# Nanobody mutations against a LytTR family regulator

The target is a LytTR family transcriptional regulator from Bacillota.

Target sequence: MKIEIKIDETAKEPRLIIMTDRITDEVERITRLIGEIGEEPADGETGPPGESAPGFIAGFSEDRAVLLPTADIIRVYSSGGKVYAQTRGGEFTLRLRLYELESRLCGNGEGFVRISNSEIINLNQAESFDLSLAGTIMVMLKNGDAAYVSRRYVSKIKRVLGI

Starting nanobody, numbered sequentially along the chain: QVQLQESGGGLVQAGGSLKLSCTASGLVSSIKKMGWFRQIARKKREFVASILLAIGFRNYLDSVKGRFIISRDDAKNTLYLQMNSLKPEDTAVYYCAAATPSGKFHLRGGYDYWGQGTQVTVSS

Predicted structure:
Amino acid sequence: MKIEIKIDETAKEPRLIIMTDRITDEVERITRLIGEIGEEPADGETGPPGESAPGFIAGFSEDRAVLLPTADIIRVYSSGGKVYAQTRGGEFTLRLRLYELESRLCGNGEGFVRISNSEIINLNQAESFDLSLAGTIMVMLKNGDAAYVSRRYVSKIKRVLGI
Amino acid sequence: QVQLQESGGGLVQAGGSLKLSCTASGLVSSIKKMGWFRQIARKKREFVASILLAIGFRNYLDSVKGRFIISRDDAKNTLYLQMNSLKPEDTAVYYCAAATPSGKFHLRGGYDYWGQGTQVTVSS
């Protein structure tokens, strides 16, 4: 692997570009490591919870790897043996299992919460929770989609809401 | 059942800071969410910040994110809004709000109790 740094005087922030003919295990590993660098929380005694440094998750679309800012993720879900992140800019596959994503996203104050065996939502992208339904809680997301809390997770979500 | 009282408003120069307080009394154990709203003259009341009391999850209006900090002192039943890097556009009456939801839980709306408001004026 060759590393090159280009200086662009107009850049507002650094960009990382991996030039590759295909997504190899090496490329996935590098992308994961770089994403982990962005997960360092801001250590501040005066900082609010959930105001840590922005995190990133590696997302894949066709033959591209993209660092997805976690703040842009609406939800993460598994379907058909694959794991996906839905964002405002599109949908991406993830190379992490849902339990690994739960470990990275939930409990760090960023507002992610697991709502079923197959889904994690971002509270920053949620509008409301309807608790009137039997056996579930319906979550209306800001993009107009609905997500449903599975029965096993209802009590946990009630605890999150303080209900 | 729940009473809210704001304090800490006033006049401040642009670039300055101000800290608002909101003390809750009455049936405070029923409160699940608190927030700050503001009203600029002749405009609708605008969401500023909120906090879910159970887990401390905070939500902000995009234009104040990074400048305003919502926090709470559970022992005093007091909600705070630390406002830094104030701009003339932040001039408004600021209201404290509390929610006691039972059927539908809104993250940015659905507030049942409101304070009287406190004026914040930011001069250029």

All structures and binding outcomes here come from computation, and none has been measured.

## F57Y/L107A/R108N

The variant F57Y/L107A/R108N scores below the starting design, which is the first template. In that design, CDR2 residue Phe57 rests against the target's Gly111, Leu123 and Asn124. In CDR3, Leu107 packs against target Leu123, Ala126 and Phe129 and forms a backbone hydrogen bond with Glu127, while Arg108 lies near the target's similarly charged Lys142.

The variant cannot be placed reliably, so its contacts are unknown. Shrinking Leu107 may cost hydrophobic packing, but the three effects cannot be separated.

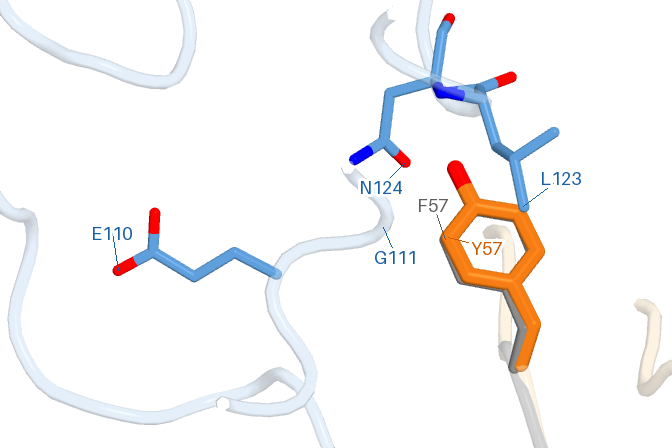
F57Y overlaid on the template's pose, with the old side chain gray, the new one orange and target Glu110, Gly111, Leu123 and Asn124 blue. Each close-up shows one of several predicted models, with close polar atoms joined by dashes; some don't hold up in repeat predictions, and the text doesn't count them.

## F57I

With F57I alone, the modelled interface deteriorates and the binding position becomes uncertain. Isoleucine is still hydrophobic, so the patch at target Gly111, Leu123 and Asn124 probably needs the reach or flat face of a ring as well.

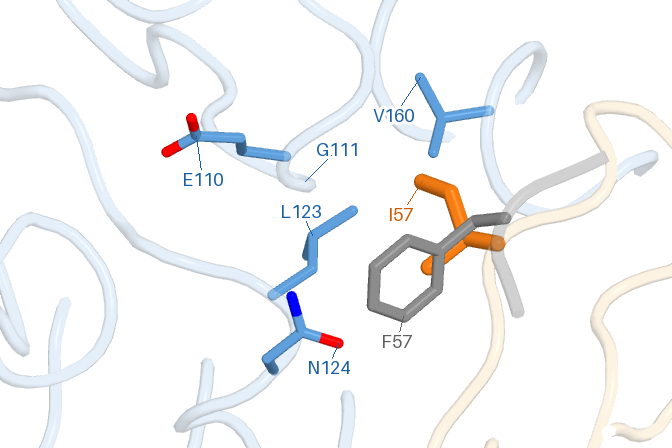
F57I beside target Glu110, Gly111, Leu123, Asn124 and Val160.

## L107R

L107R is predicted to be harmful, and no dependable pose emerges. It puts a long, charged side chain where leucine meets target Leu123, Ala126 and Phe129, a nonpolar surface that likely offers little compensation for burying a charge.

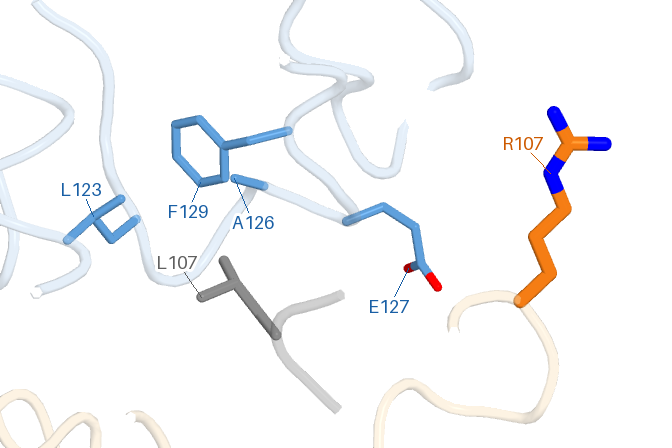
L107R overlaid on the template's pose, near target Leu123, Ala126, Glu127 and Phe129.

## R58L

R58L is predicted to be harmless but brings no gain, so the template stays. Arg58 in CDR2 only grazes target Pro49 and Asn124, and leucine makes no consistent contact. There appears to be little here to lose.

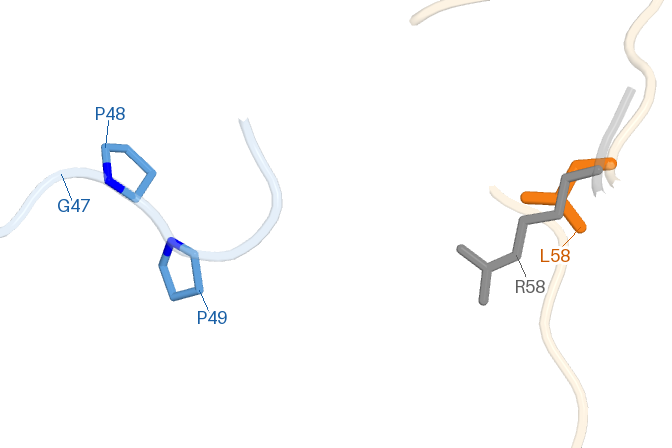
R58L near target Gly47, Pro48 and Pro49.

## F57T

The F57T variant is expected to be a weaker binder. Small, polar threonine replaces the ring that covers target Gly111, Leu123 and Asn124, and the complex is no longer well defined. As with isoleucine, lost packing area is a plausible cause.

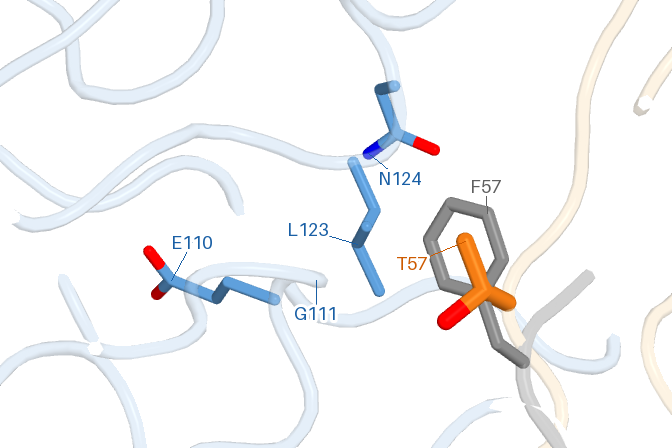
F57T beside target Glu110, Gly111, Leu123 and Asn124.

## F57K/R58K/R108A

F57K/R58K/R108A gives a predicted loss, again without a trustworthy pose. Alanine at 108 removes the charge near target Lys142, and lysine at 58 is a conservative change at a marginal contact. Given the single mutations at 57, losing the ring is the main suspect, though this variant does not isolate it.

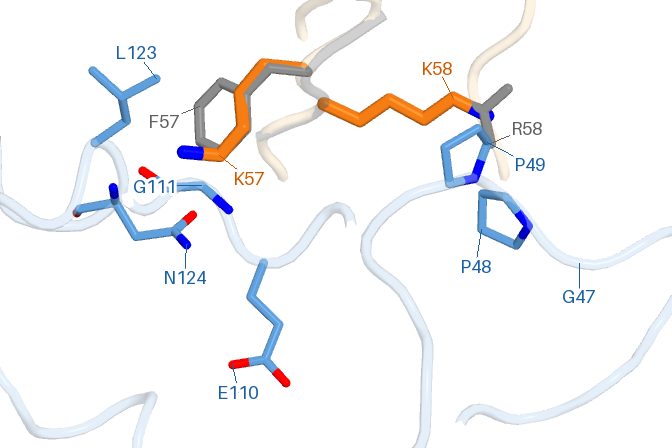
F57K and R58K overlaid on the template's pose, with target Pro48, Pro49, Gly111, Leu123 and Asn124 among the nearby residues.

## I55V/G103R/R108K

I55V/G103R/R108K scores below the template. Valine shortens a CDR2 side chain that packs on target Val160. Arginine adds bulk and charge at CDR3 position 103, whose backbone hydrogen-bonds to target Leu131, and lysine keeps a positive charge at 108. The modelled placement is too uncertain to show which change matters.

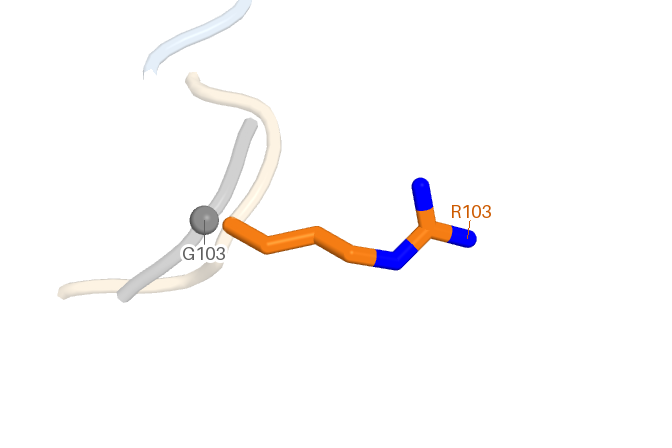
G103R, with no target residue close enough to be drawn.

## F105V

With F105V, the modelled interface improves, and the variant becomes the template. Phe105 in CDR3 forms a backbone hydrogen bond with target Phe129 and packs against Leu161 and Ile163. Valine keeps the bond and the Leu161 contact but gives up Ile163.

Less packing does not itself explain a gain. One possibility is that valine, whose branching at the beta carbon favors an extended backbone, helps CDR3 lie along the target strand containing Phe129.

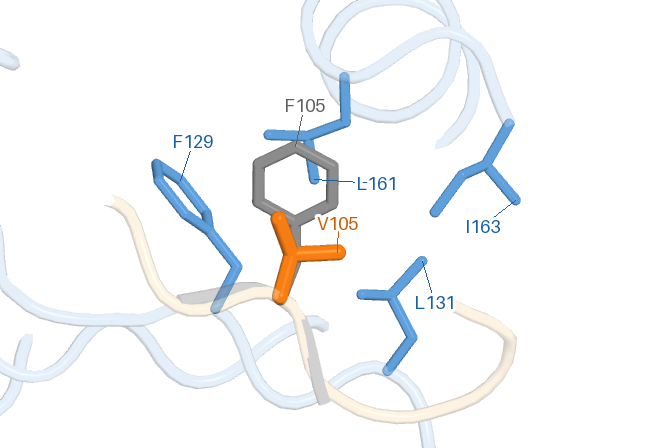
F105V among target Phe129, Leu131, Leu161 and Ile163.

## H106R

H106R leaves predicted binding about the same and is not kept. His106 in CDR3 packs on target Ser128, whereas arginine only brushes Glu127 and Ser128. Although glutamate is nearby, no salt bridge appears: opposite charges need suitable geometry as well as proximity.

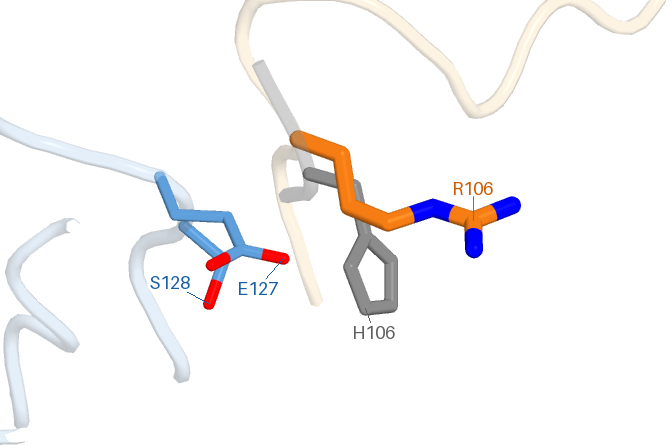
H106R near target Glu127 and Ser128.

## G103L

G103L brings a predicted gain and joins Val105 in the template. Glycine offers only its backbone hydrogen bond to target Leu131. Leucine preserves that bond and adds side-chain packing against the same residue. The new hydrophobic contact is the likely benefit, and a less flexible backbone may also help.

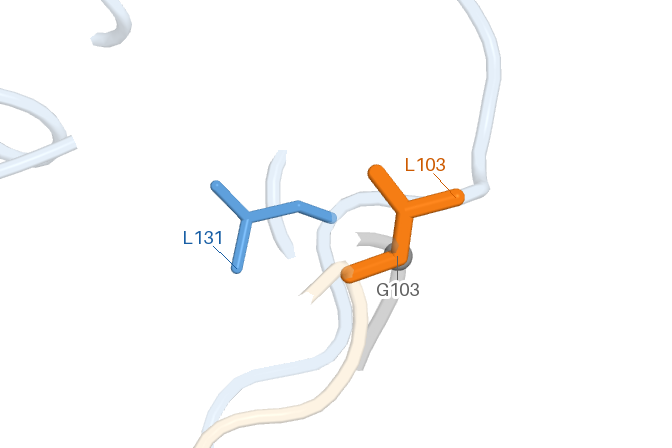
G103L beside target Leu131.

## L52F

The L52F variant scores far below the template. Leu52 in CDR2 makes only glancing contact with target Val160 and Leu161, yet with phenylalanine the nanobody has no reliable placement. Such light contacts do not account for so large a loss. The ring may crowd the interface or disturb the nanobody's own loops.

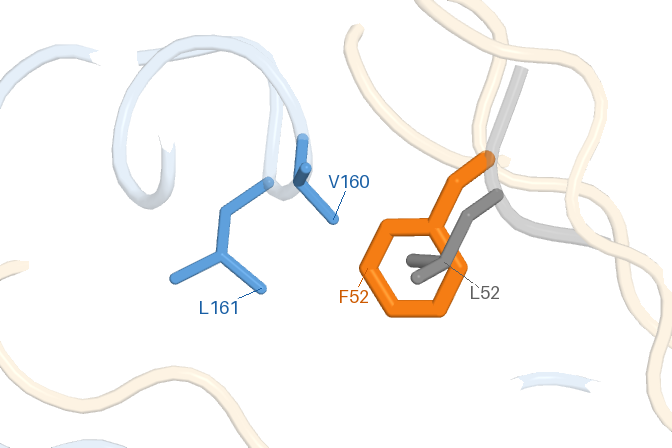
L52F near target Val160 and Leu161.

## K32R/L103G/L107I

Under K32R/L103G/L107I, the modelled interface deteriorates. In CDR1, Arg32 keeps lysine's packing on target Gly162 and adds a hydrogen bond to its backbone. Ile107 retains the backbone bond to target Glu127 and the packing on Ala126 and Phe129, and now packs on Glu127 too.

Gly103, however, loses the side-chain contact with target Leu131. Because this reverses a helpful mutation, it is the likeliest source of the loss.

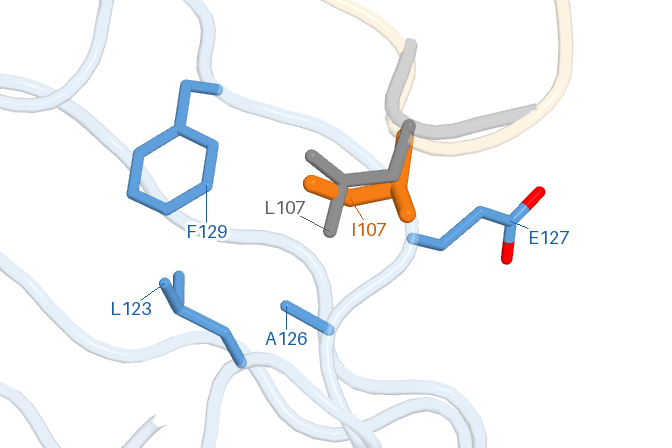
L107I among target Leu123, Ala126, Glu127 and Phe129.

## H106R with Leu103 in place

On the current template, H106R again makes no clear predicted difference, and histidine stays. Arginine once more trades packing on target Ser128 for fleeting contact with Glu127 and Ser128, suggesting that this side chain contributes little.

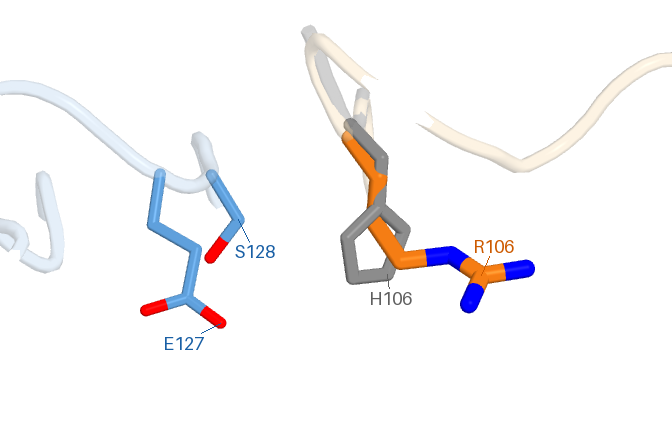
H106R alongside target Glu127 and Ser128.

## V105W

V105W is predicted to be harmful. Tryptophan keeps the backbone bond to target Phe129 and the packing on Leu161, and adds packing on Phe129. Elsewhere, binder Phe57 gains contact with target Glu110, binder Asn59 hydrogen-bonds to Asn124, and binder Lys104 forms a salt bridge with Asp130.

Meanwhile, binder Leu107 loses its packing on target Phe129. The large ring may be displacing this neighbor, and the added contacts evidently do not compensate.

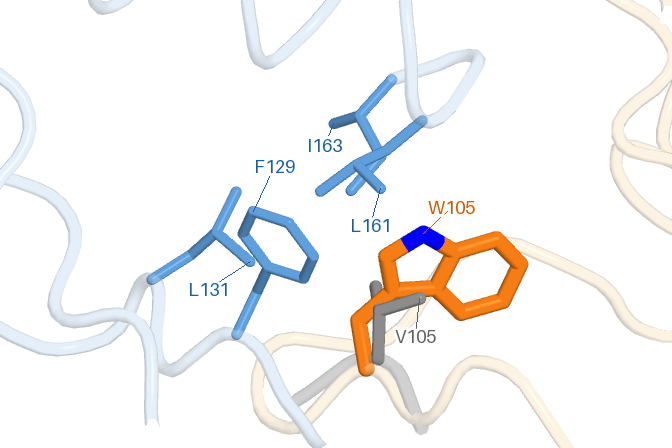
V105W among target Phe129, Leu131, Leu161 and Ile163.

## K32R/A54K/V105F

K32R/A54K/V105F is expected to be a weaker binder than the template. Arg32 again hydrogen-bonds to the backbone of target Gly162. In CDR2, Lys54 only skims target Arg159, Val160 and Gly162, as alanine does, but brings a positive charge near Arg159. Phe105 regains contact with target Ile163.

The loss fits the earlier preference for valine at 105, although Lys54 could contribute.

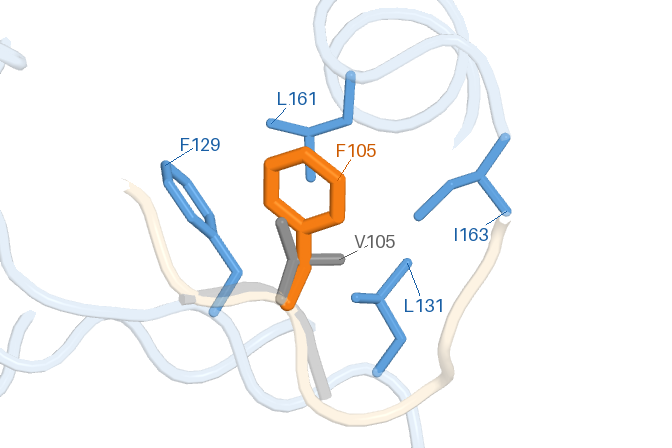
V105F beside target Phe129, Leu131, Leu161 and Ile163.

## K32R/K33Q/L107I

K32R/K33Q/L107I scores above the template and replaces it. Arg32 packs on target Gly162 as lysine does, this time without the hydrogen bond. Neither lysine nor glutamine at CDR1 position 33 contacts the target consistently. Ile107 keeps the backbone bond to target Glu127 and the packing on Phe129 but loses Ala126, while binder Arg58 now packs on target Pro48.

These contacts do not clearly explain the gain. K32R and L107I also appear in an earlier, lower-scoring variant, which has Gly103 and Lys33, so no single mutation can take the credit.

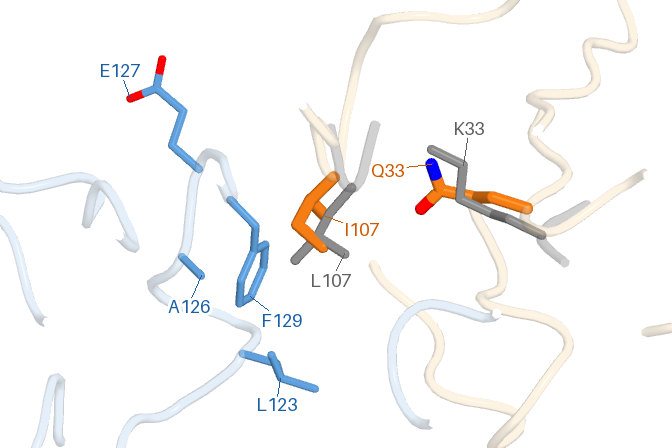
L107I and K33Q, shown with target Leu123, Ala126, Glu127 and Phe129.

## The resulting design

The best design carries K32R/K33Q/G103L/F105V/L107I. It scores far above the starting nanobody, and its interface is predicted with confidence.

Final sequence: QVQLQESGGGLVQAGGSLKLSCTASGLVSSIRQMGWFRQIARKKREFVASILLAIGFRNYLDSVKGRFIISRDDAKNTLYLQMNSLKPEDTAVYYCAAATPSLKVHIRGGYDYWGQGTQVTVSS

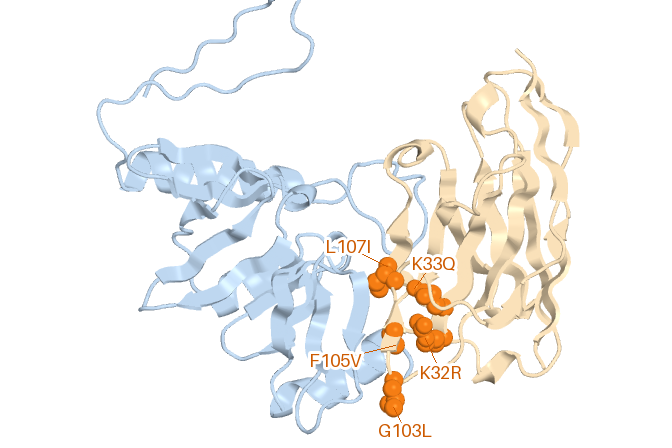
The final complex, with the target pale blue, the binder pale orange and side chains that differ from the start as orange spheres.

## What this target wants from a binder

The predictions favor a CDR3 that runs along the target's Glu127 to Leu131 stretch, with backbone hydrogen bonds from binder positions 103, 105 and 107 to Leu131, Phe129 and Glu127, respectively. Aliphatic side chains suit all three: leucine at 103 against Leu131, compact valine at 105 against Leu161, and isoleucine or leucine at 107 against Phe129.

In CDR2, the predictions favor keeping Phe57 over target Gly111, Leu123 and Asn124. Further support comes from binder Ile55 on Val160, Arg32 on Gly162, and Arg58 and framework Ile69 on Pro48. Positions 58 and 106 tolerate the single replacements tried. Binder Arg108 remains near target Lys142, and since it is never mutated alone, the value of removing that charge is unknown.

The modelled outcomes argue against smaller, nonaromatic residues at 57, aromatic bulk at 52 or 105, a return to glycine at 103, and arginine at 107.